User: The target is a DinB family protein from Kickxellaceae: MDAKLHSLFDSTADQLTELSKTISTLTDVKYTSESHALPGSTIGKHVRHILDHFSLLFSALAVDPHPTVSYSRRERNSFAQDSVAGGVASIEAMAQTARDLRDQPNAHSTDPITISDTMPGGNDEQFMSTLGRELWFCTHHMIHHNAIIASLMHEFGLHPPTQFAYAPSTIKHKPQ
The starting antibody Fv is: VH: EVTLKESGPALVKPTQTLTLTCTFSGFSLNEDGVGFGWIRQPPGKALEWLANIYWDDEKKYNPSLKNRLTISKDTSKNQVVLTMTNMDPVDTATYYCARLQVGLFDVWGQGTMVTVSS VL: DIQMTQSPSSLSASVGDRVTITCLASEDVSYSLAWYQQKPGKAPKLLIYAVSQLQSGVPSRFSGSGSGTDYTLTISSLQPEDFATYYCQQFGSTPWTFGGGTKVEIK

Folding the sequences together gives this model.
Amino acid sequence: MDAKLHSLFDSTADQLTELSKTISTLTDVKYTSESHALPGSTIGKHVRHILDHFSLLFSALAVDPHPTVSYSRRERNSFAQDSVAGGVASIEAMAQTARDLRDQPNAHSTDPITISDTMPGGNDEQFMSTLGRELWFCTHHMIHHNAIIASLMHEFGLHPPTQFAYAPSTIKHKPQ
Amino acid sequence: EVTLKESGPALVKPTQTLTLTCTFSGFSLNEDGVGFGWIRQPPGKALEWLANIYWDDEKKYNPSLKNRLTISKDTSKNQVVLTMTNMDPVDTATYYCARLQVGLFDVWGQGTMVTVSS
Amino acid sequence: DIQMTQSPSSLSASVGDRVTITCLASEDVSYSLAWYQQKPGKAPKLLIYAVSQLQSGVPSRFSGSGSGTDYTLTISSLQPEDFATYYCQQFGSTPWTFGGGTKVEIK
Repeated sequence: MDAKLHSLFDSTADQLTELSKTISTLTDVKYTSESHALPGSTIGKHVRHILDHFSLLFSALAVDPHPTVSYSRRERNSFAQDSVAGGVASIEAMAQTARDLRDQPNAHSTDPITISDTMPGGNDEQFMSTLGRELWFCTHHMIHHNAIIASLMHEFGLHPPTQFAYAPSTIKHKPQ
Repeated sequence: EVTLKESGPALVKPTQTLTLTCTFSGFSLNEDGVGFGWIRQPPGKALEWLANIYWDDEKKYNPSLKNRLTISKDTSKNQVVLTMTNMDPVDTATYYCARLQVGLFDVWGQGTMVTVSS
Repeated sequence: DIQMTQSPSSLSASVGDRVTITCLASEDVSYSLAWYQQKPGKAPKLLIYAVSQLQSGVPSRFSGSGSGTDYTLTISSLQPEDFATYYCQQFGSTPWTFGGGTKVEIK
């Protein structure tokens, strides 16, 4: 495995672990409460969206080293959405899957990944990508959902960790 | 060191109300995300979850026993209390309290045996 | 209610044996699964959470795996202190439920 891909899996596992720690202080009531500002939005739904992307990428890699991945497909994990315990369990399992994949010797960040998406009008289109790019995308997608989770926590009178939802580059350059 | 200890009567007559107290040390109920649960185990049988209480006073009960159970906490005494009404000989079991972190019972008390008989 | 079915209900094994215990959930529990060890006259002890994560102080001979409805606890080389009853537990949907237990005995 090249050093870039190894670093991406490490970052993935670390950020998933931070998400797990952040939500583990919530009750199920707070985790499933709807936002006043964003109707229908809950912390649990954002956790499930994060997990869906990683699950779709990692499960595809388990059966094909050069898979076709569709992030528009839905995997239902109601436990992850509906309870803090379910969310933490799924996040910790996903973090471990990232570490297991990191430790496999055969993958490269440039390995081809085909992205399939359903376009307006119902047609499927394919886009060329790479494993490193898609792993980076899933991690970046997580950072955006973490920012929404942090906003919901503040709406509910809670205080997420100071650097939660920061991109690694922002953390590196932020004044002490 | 984290410790939990159950206390209460060893013998209860049918129809009486059982009150069990869990006294803990080594952590605070005011810590975010901390909870407690009660679990029982009839002699030679599997574990059965009864109730949880969380740091913010959220409570959850086993639906099959919901009308018989009350869980409460007293943070000033480091205690969690379970009350179970209308005891019956089938309720004879060892009753455990345990610290709850995110769905996991990571520290258990030694348990207290409660016998329900005339 | 999600039912947890453990198999076998008991087994006999020798020190050094590889032991495998299975837990089947009646519905997908999506990694919300833990394993406990209980020795006679003692309280249960948490071994494994989130399917495969070892609790602090648990020896590396213990491992967990599985997904969906099918989960497995493995002891790679059984030790004298491992003779106990093992329980799986789902913690995603209330009521939280335990398996019936698997008793591991000396052959």

Advisor: Every structure and binding outcome here comes from prediction, with nothing measured.

User: Numbering sequentially along each chain, what does heavy E58R do?

Advisor: Heavy Glu58 is in CDR-H2, with unknown contacts because the starting design cannot be placed reliably on the target. Predicted affinity decreases. The variant's placement is also uncertain, so no contact explains the cost of reversing the charge.

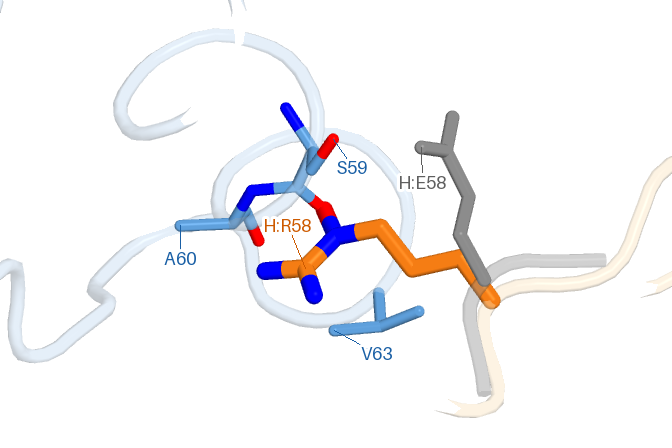
Heavy E58R, with the old binder overlaid on the new pose, shows the old side chain in gray, the new in orange and target Ser59, Ala60 and Val63 in blue. Here and below, any dashes link polar atoms that lie close in one sampled model; the description keeps to bonds found in a majority of the models.

User: What about heavy E58V?

Advisor: This swaps the same glutamate for a small hydrophobic residue. Computed binding goes down, again without a dependable structure. Glutamate may suit the position better than either replacement, and it stays.

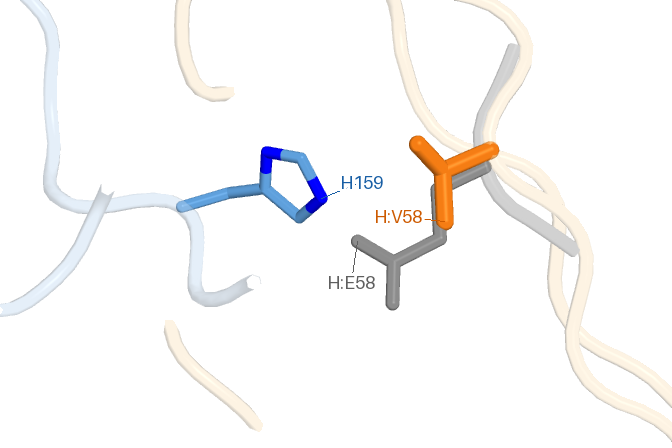
Heavy E58V is shown with target His159, the old binder overlaid on the new pose.

User: And heavy V102F + light G92R?

Advisor: These enlarge heavy Val102 in CDR-H3 and light Gly92 in CDR-L3, neither of which has an established partner. The pair is predicted to weaken binding. The complex remains unresolved, and neither swap can be blamed separately.

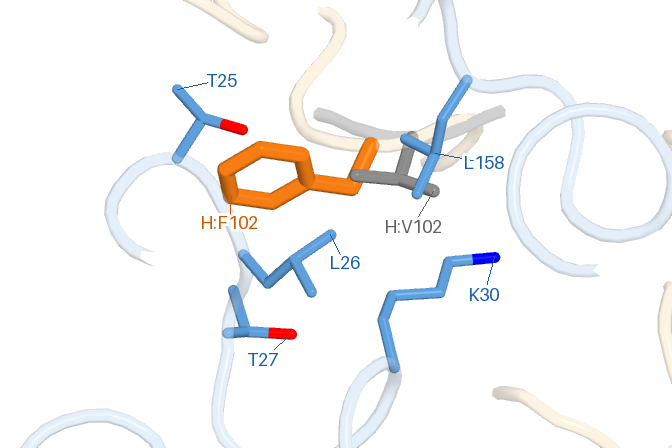
Heavy V102F appears with target Thr25, Leu26, Thr27, Lys30 and Leu158, the old binder overlaid on the new pose.

User: How does light V29I fare?

Advisor: Light Val29, in CDR-L1 and likewise without assignable contacts, grows by one carbon. Predicted binding is reduced. The modelled arrangement is too uncertain to say why, and the starting sequence remains the working design.

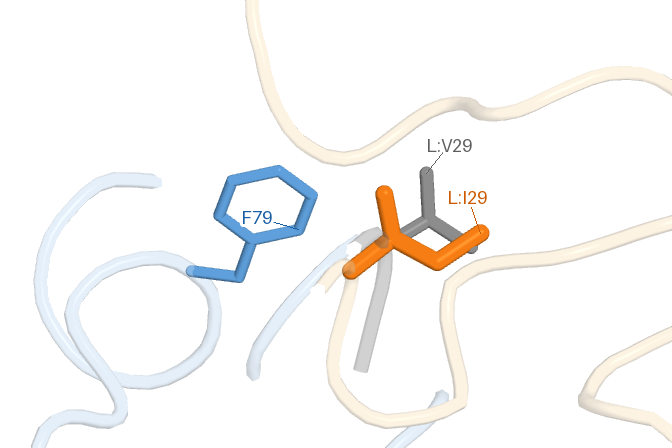
Light V29I is shown with target Phe79.

User: What happens with heavy D32A?

Advisor: Heavy Asp32 in CDR-H1, whose partners are unknown, loses its carboxylate. Predicted affinity increases, and this becomes the working design. The antibody now takes a well-defined position, with heavy Ala32 grazing target Thr25. So light a contact suggests that the benefit lies in removing aspartate, whose charge is costly to bury without a partner.

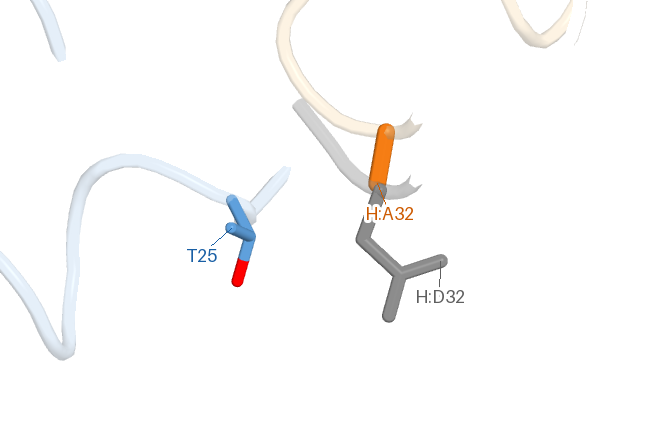
Heavy D32A is shown with target Thr25.

User: On that background, what does heavy G103R + light F91L do?

Advisor: Heavy Gly103 in CDR-H3 brushes target Ala85, while light Phe91 in CDR-L3 rests against target Ala85 and Ala89. Computed binding goes down sharply, and the complex loses its definition. Arginine may crowd this helical surface, or leucine may cover it less well than the ring, but the pair cannot separate those effects.

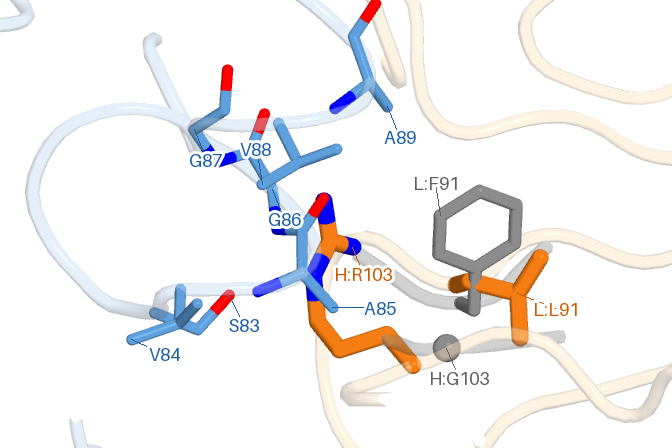
Heavy G103R + light F91L is overlaid on the earlier design's pose, with target Ser83 through Ala89.

User: And heavy V102Y?

Advisor: Heavy Val102 nestles against a hydrophobic patch of target Val84, Ala85 and Val88. Predicted binding is greatly reduced, with no reliable placement left. A compact aliphatic side chain probably fits this patch better than a long ring with a polar tip.

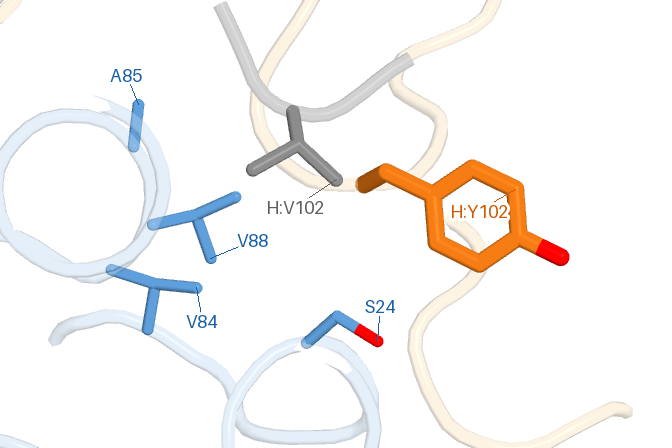
Heavy V102Y appears with target Ser24, Val84, Ala85 and Val88.

User: What about heavy A32Y?

Advisor: Heavy Ala32 just reaches target Thr25. With tyrosine, predicted affinity decreases steeply, and the binding mode becomes uncertain. Since alanine beats both aspartate and tyrosine, the position seems to favor something small and uncharged.

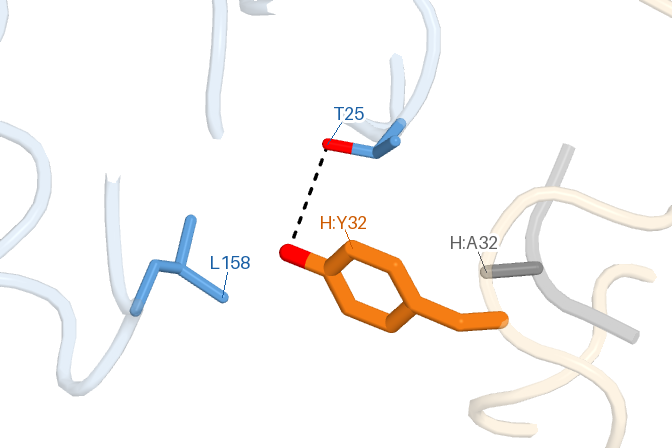
Heavy A32Y is shown with target Thr25 and Leu158.

User: How does light S32R do?

Advisor: Light Ser32 in CDR-L1 makes glancing contact with target Phe79, Gly86 and Ala89. The swap is predicted to weaken binding severely. No trustworthy contacts remain, but a long, charged side chain plausibly lacks room so near the target.

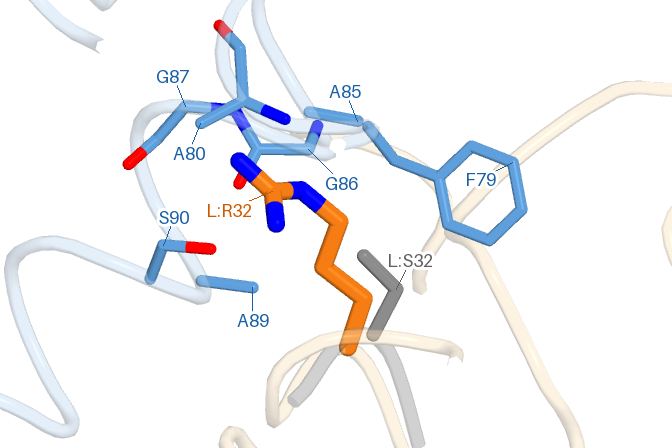
Light S32R is overlaid on the earlier design's pose, with target residues including Phe79, Gly86 and Ala89.

User: What does heavy A32L + V102L give?

Advisor: Heavy Ala32 skims target Thr25, and heavy Val102 sits on target Val84, Ala85 and Val88. Computed binding goes down a long way, leaving the placement in doubt. Both positions stay hydrophobic, so size or shape is the likely problem, though either swap could be responsible.

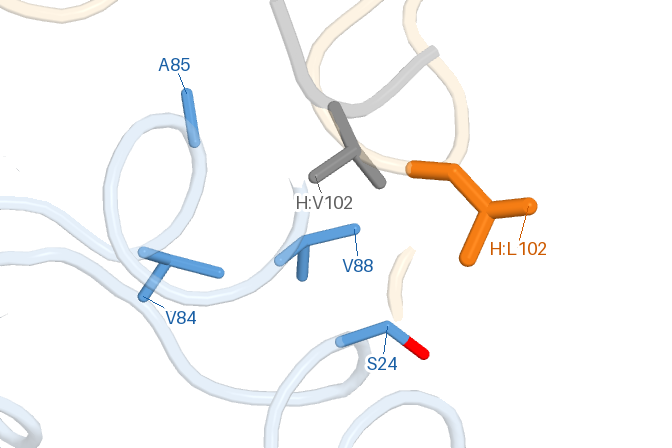
Heavy V102L appears with target Ser24, Val84, Ala85 and Val88.

User: And light G92L?

Advisor: Light Gly92 has only a faint contact with target Phe79. Predicted affinity decreases greatly, and the antibody has no clear position. Branched leucine may fit poorly among its neighbors or alter the loop, though the contacts cannot settle this. The working design still carries only heavy D32A.

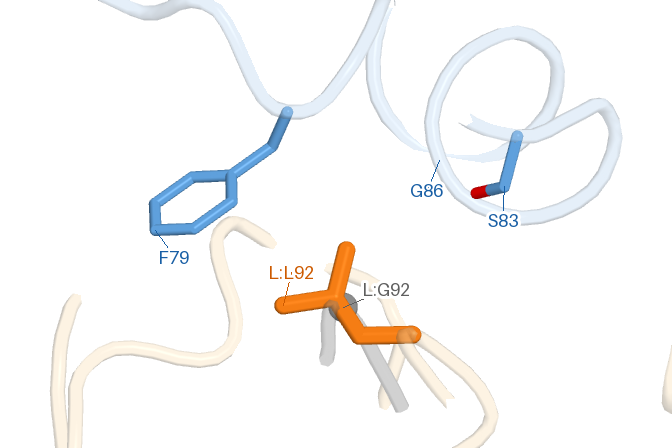
Light G92L is shown with target Phe79, Ser83 and Gly86.

User: What happens with light Q53V?

Advisor: Light Gln53 in CDR-L2 lies against target Gln96. Predicted binding is improved, and the swap joins the working design. Light Val53 leans on target Glu92 instead, while a backbone hydrogen bond between light Ser30 and target Ser90 disappears. Valine may fit the nonpolar stem of glutamate while giving up less flexibility than glutamine.

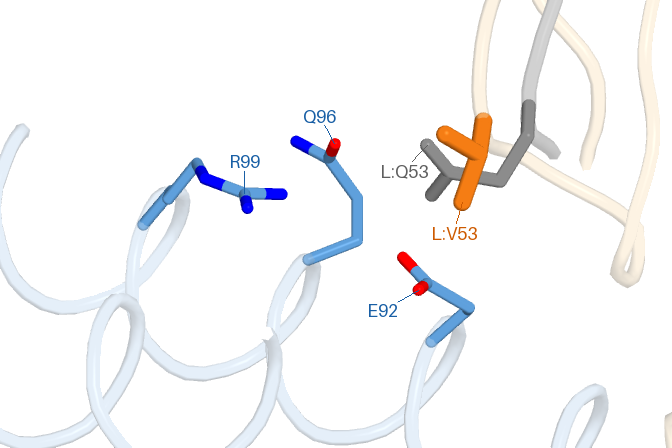
Light Q53V appears with target Glu92, Gln96 and Arg99.

User: What about light F91T?

Advisor: The ring of light Phe91 covers target Ala85 and Ala89. Computed binding goes down sharply. Threonine holds no consistent contact with the target, and new packing of light Ala50 against target Glu92 and Ala93 does not compensate. Threonine is probably too short to reach the helix.

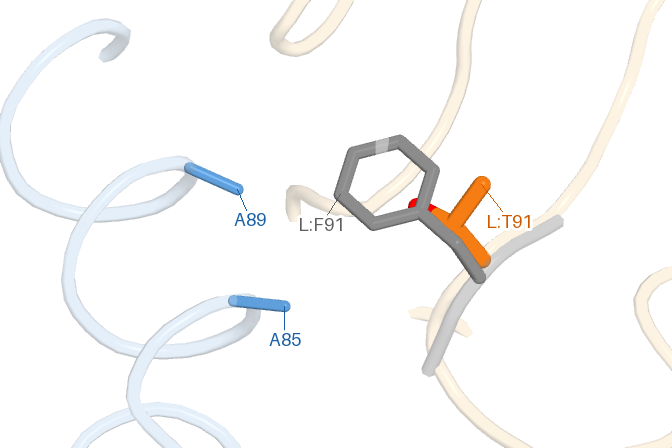
Light F91T is shown with target Ala85 and Ala89.

User: And light F91S?

Advisor: Serine replaces the same ring over target Ala85 and Ala89. Predicted binding is greatly reduced. Light Ser91 only grazes target Ala85, although light Ala50 gains contact with target Glu92 and Ala93, and light Val53 with target Gln96. Both small polar replacements suggest that the two target alanines need a broad hydrophobic partner, so light Phe91 stays.

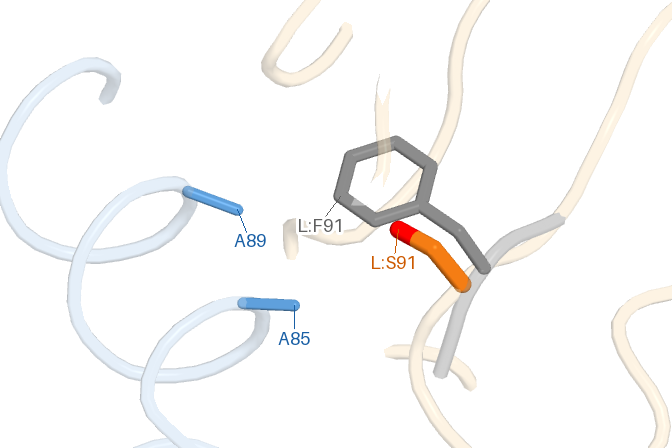
Light F91S is shown with target Ala85 and Ala89.

User: How does light S52K fare?

Advisor: Light Ser52 in CDR-L2 scarcely reaches target Gln96. Predicted affinity increases, and the swap is carried forward. Lysine lies along target Ala93 and Gln96, hydrogen bonds to target Thr97 and forms a salt bridge with target Asp100. Its length probably lets the carbon chain pack along the helix while the amine reaches polar partners.

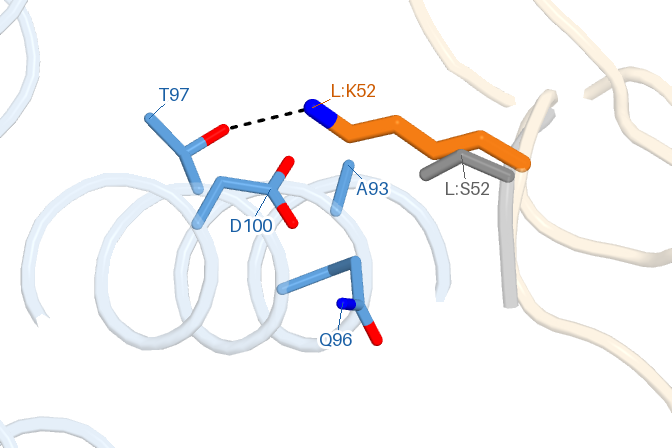
Light S52K appears with target Ala93, Gln96, Thr97 and Asp100.

User: What does light S32G + G92K do?

Advisor: Light Ser32 now brushes target Phe79, Ala85, Gly86 and Ala89, and light Gly92 skims that same phenylalanine. The pair is predicted to strengthen binding, and both swaps enter the working design. Light Lys92 packs against target Phe79, as light Phe91 now does too, while light Gly32 merely grazes it. Light Lys52 loses its salt bridge to target Asp100.

Better coverage of target Phe79 is a plausible reason. Flexible lysine may fit where leucine did not, or trimming light Ser32 may make room, so neither swap gets the credit alone.

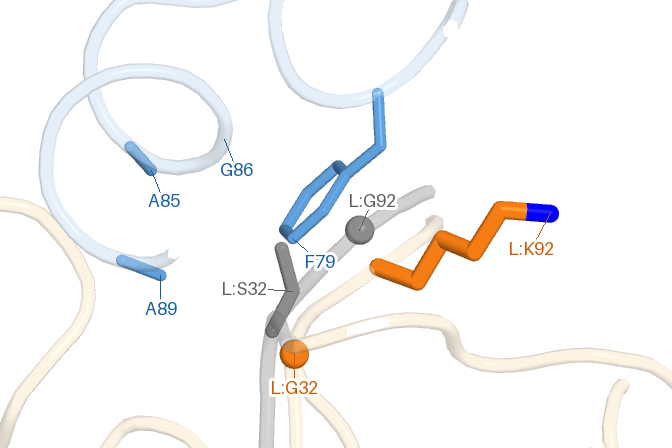
Light S32G + G92K is shown with target Phe79, Ala85, Gly86 and Ala89.

User: And light K52H?

Advisor: Light Lys52 rests on target Ala93 and Gln96 and hydrogen bonds to target Thr97. Predicted binding is essentially unchanged, so lysine stays. Histidine packs against all three and hydrogen bonds to the backbone of target Ala93, while light Val53 gains contact with target Gln96. The two sets of interactions appear to be worth about the same.

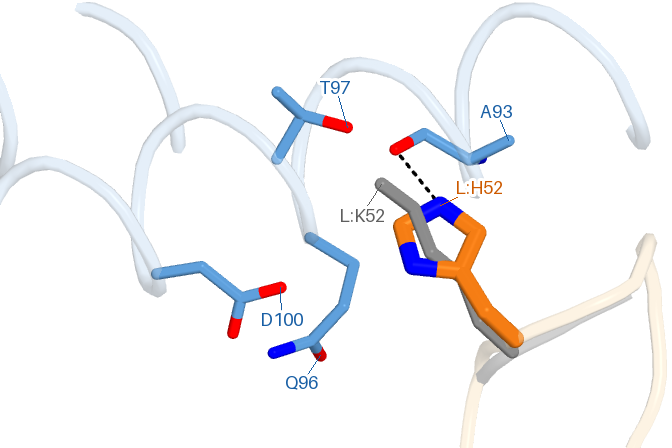
Light K52H appears with target Ala93, Gln96, Thr97 and Asp100.

User: Which design comes out best overall?

Advisor: The best combines heavy D32A with light S32G + S52K + Q53V + G92K. Its predicted binding is far better than the starting design's, and its interface is modelled with confidence.

Its sequence is: VH: EVTLKESGPALVKPTQTLTLTCTFSGFSLNEAGVGFGWIRQPPGKALEWLANIYWDDEKKYNPSLKNRLTISKDTSKNQVVLTMTNMDPVDTATYYCARLQVGLFDVWGQGTMVTVSS VL: DIQMTQSPSSLSASVGDRVTITCLASEDVSYGLAWYQQKPGKAPKLLIYAVKVLQSGVPSRFSGSGSGTDYTLTISSLQPEDFATYYCQQFKSTPWTFGGGTKVEIK

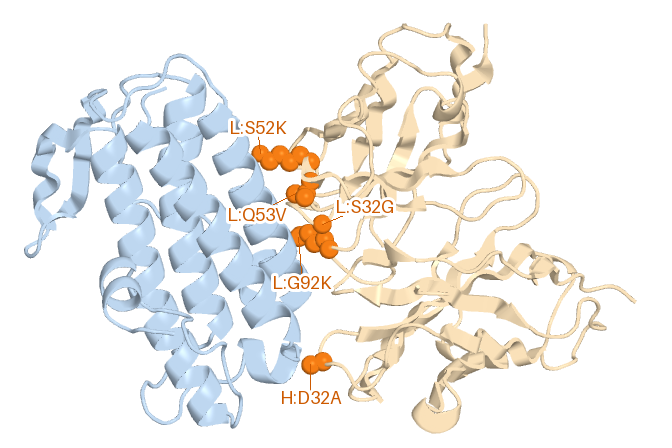
The whole final complex shows the target in pale blue and the binder in pale orange, with side chains that differ from the start as orange spheres.

User: What does this target want from a binder?

Advisor: The predictions favor closely fitted hydrophobic contacts at the center: a compact valine at heavy 102 against target Ser24, Val84, Ala85 and Val88, and a phenylalanine ring at light 91 over target Phe79, Ala85 and Ala89. Beside them, they favor small, neutral heavy Ala32 at target Thr25, and light Gly32 paired with light Lys92 near target Phe79.

Farther along the helix, they favor valine at light 53 against target Glu92, and lysine or histidine at light 52 to pack and hydrogen bond around target Ala93, Gln96 and Thr97.

Other modelled contacts are untested by swaps. Heavy Trp55 covers target Thr25 through Thr27, and heavy Lys60 forms a salt bridge with target Asp28. Light Ser30 meets target Phe79, while light Tyr31, Tyr49 and Ala50 line the helix.

The predictions argue against aspartate or tyrosine at heavy 32, tyrosine at heavy 102, arginine at light 32, leucine at light 92 and small polar residues at light 91. Replacing heavy Glu58 is also disfavored, though only in the uncertain starting complex. Near the center of this interface, a faint contact does not necessarily mean there is room for a larger side chain.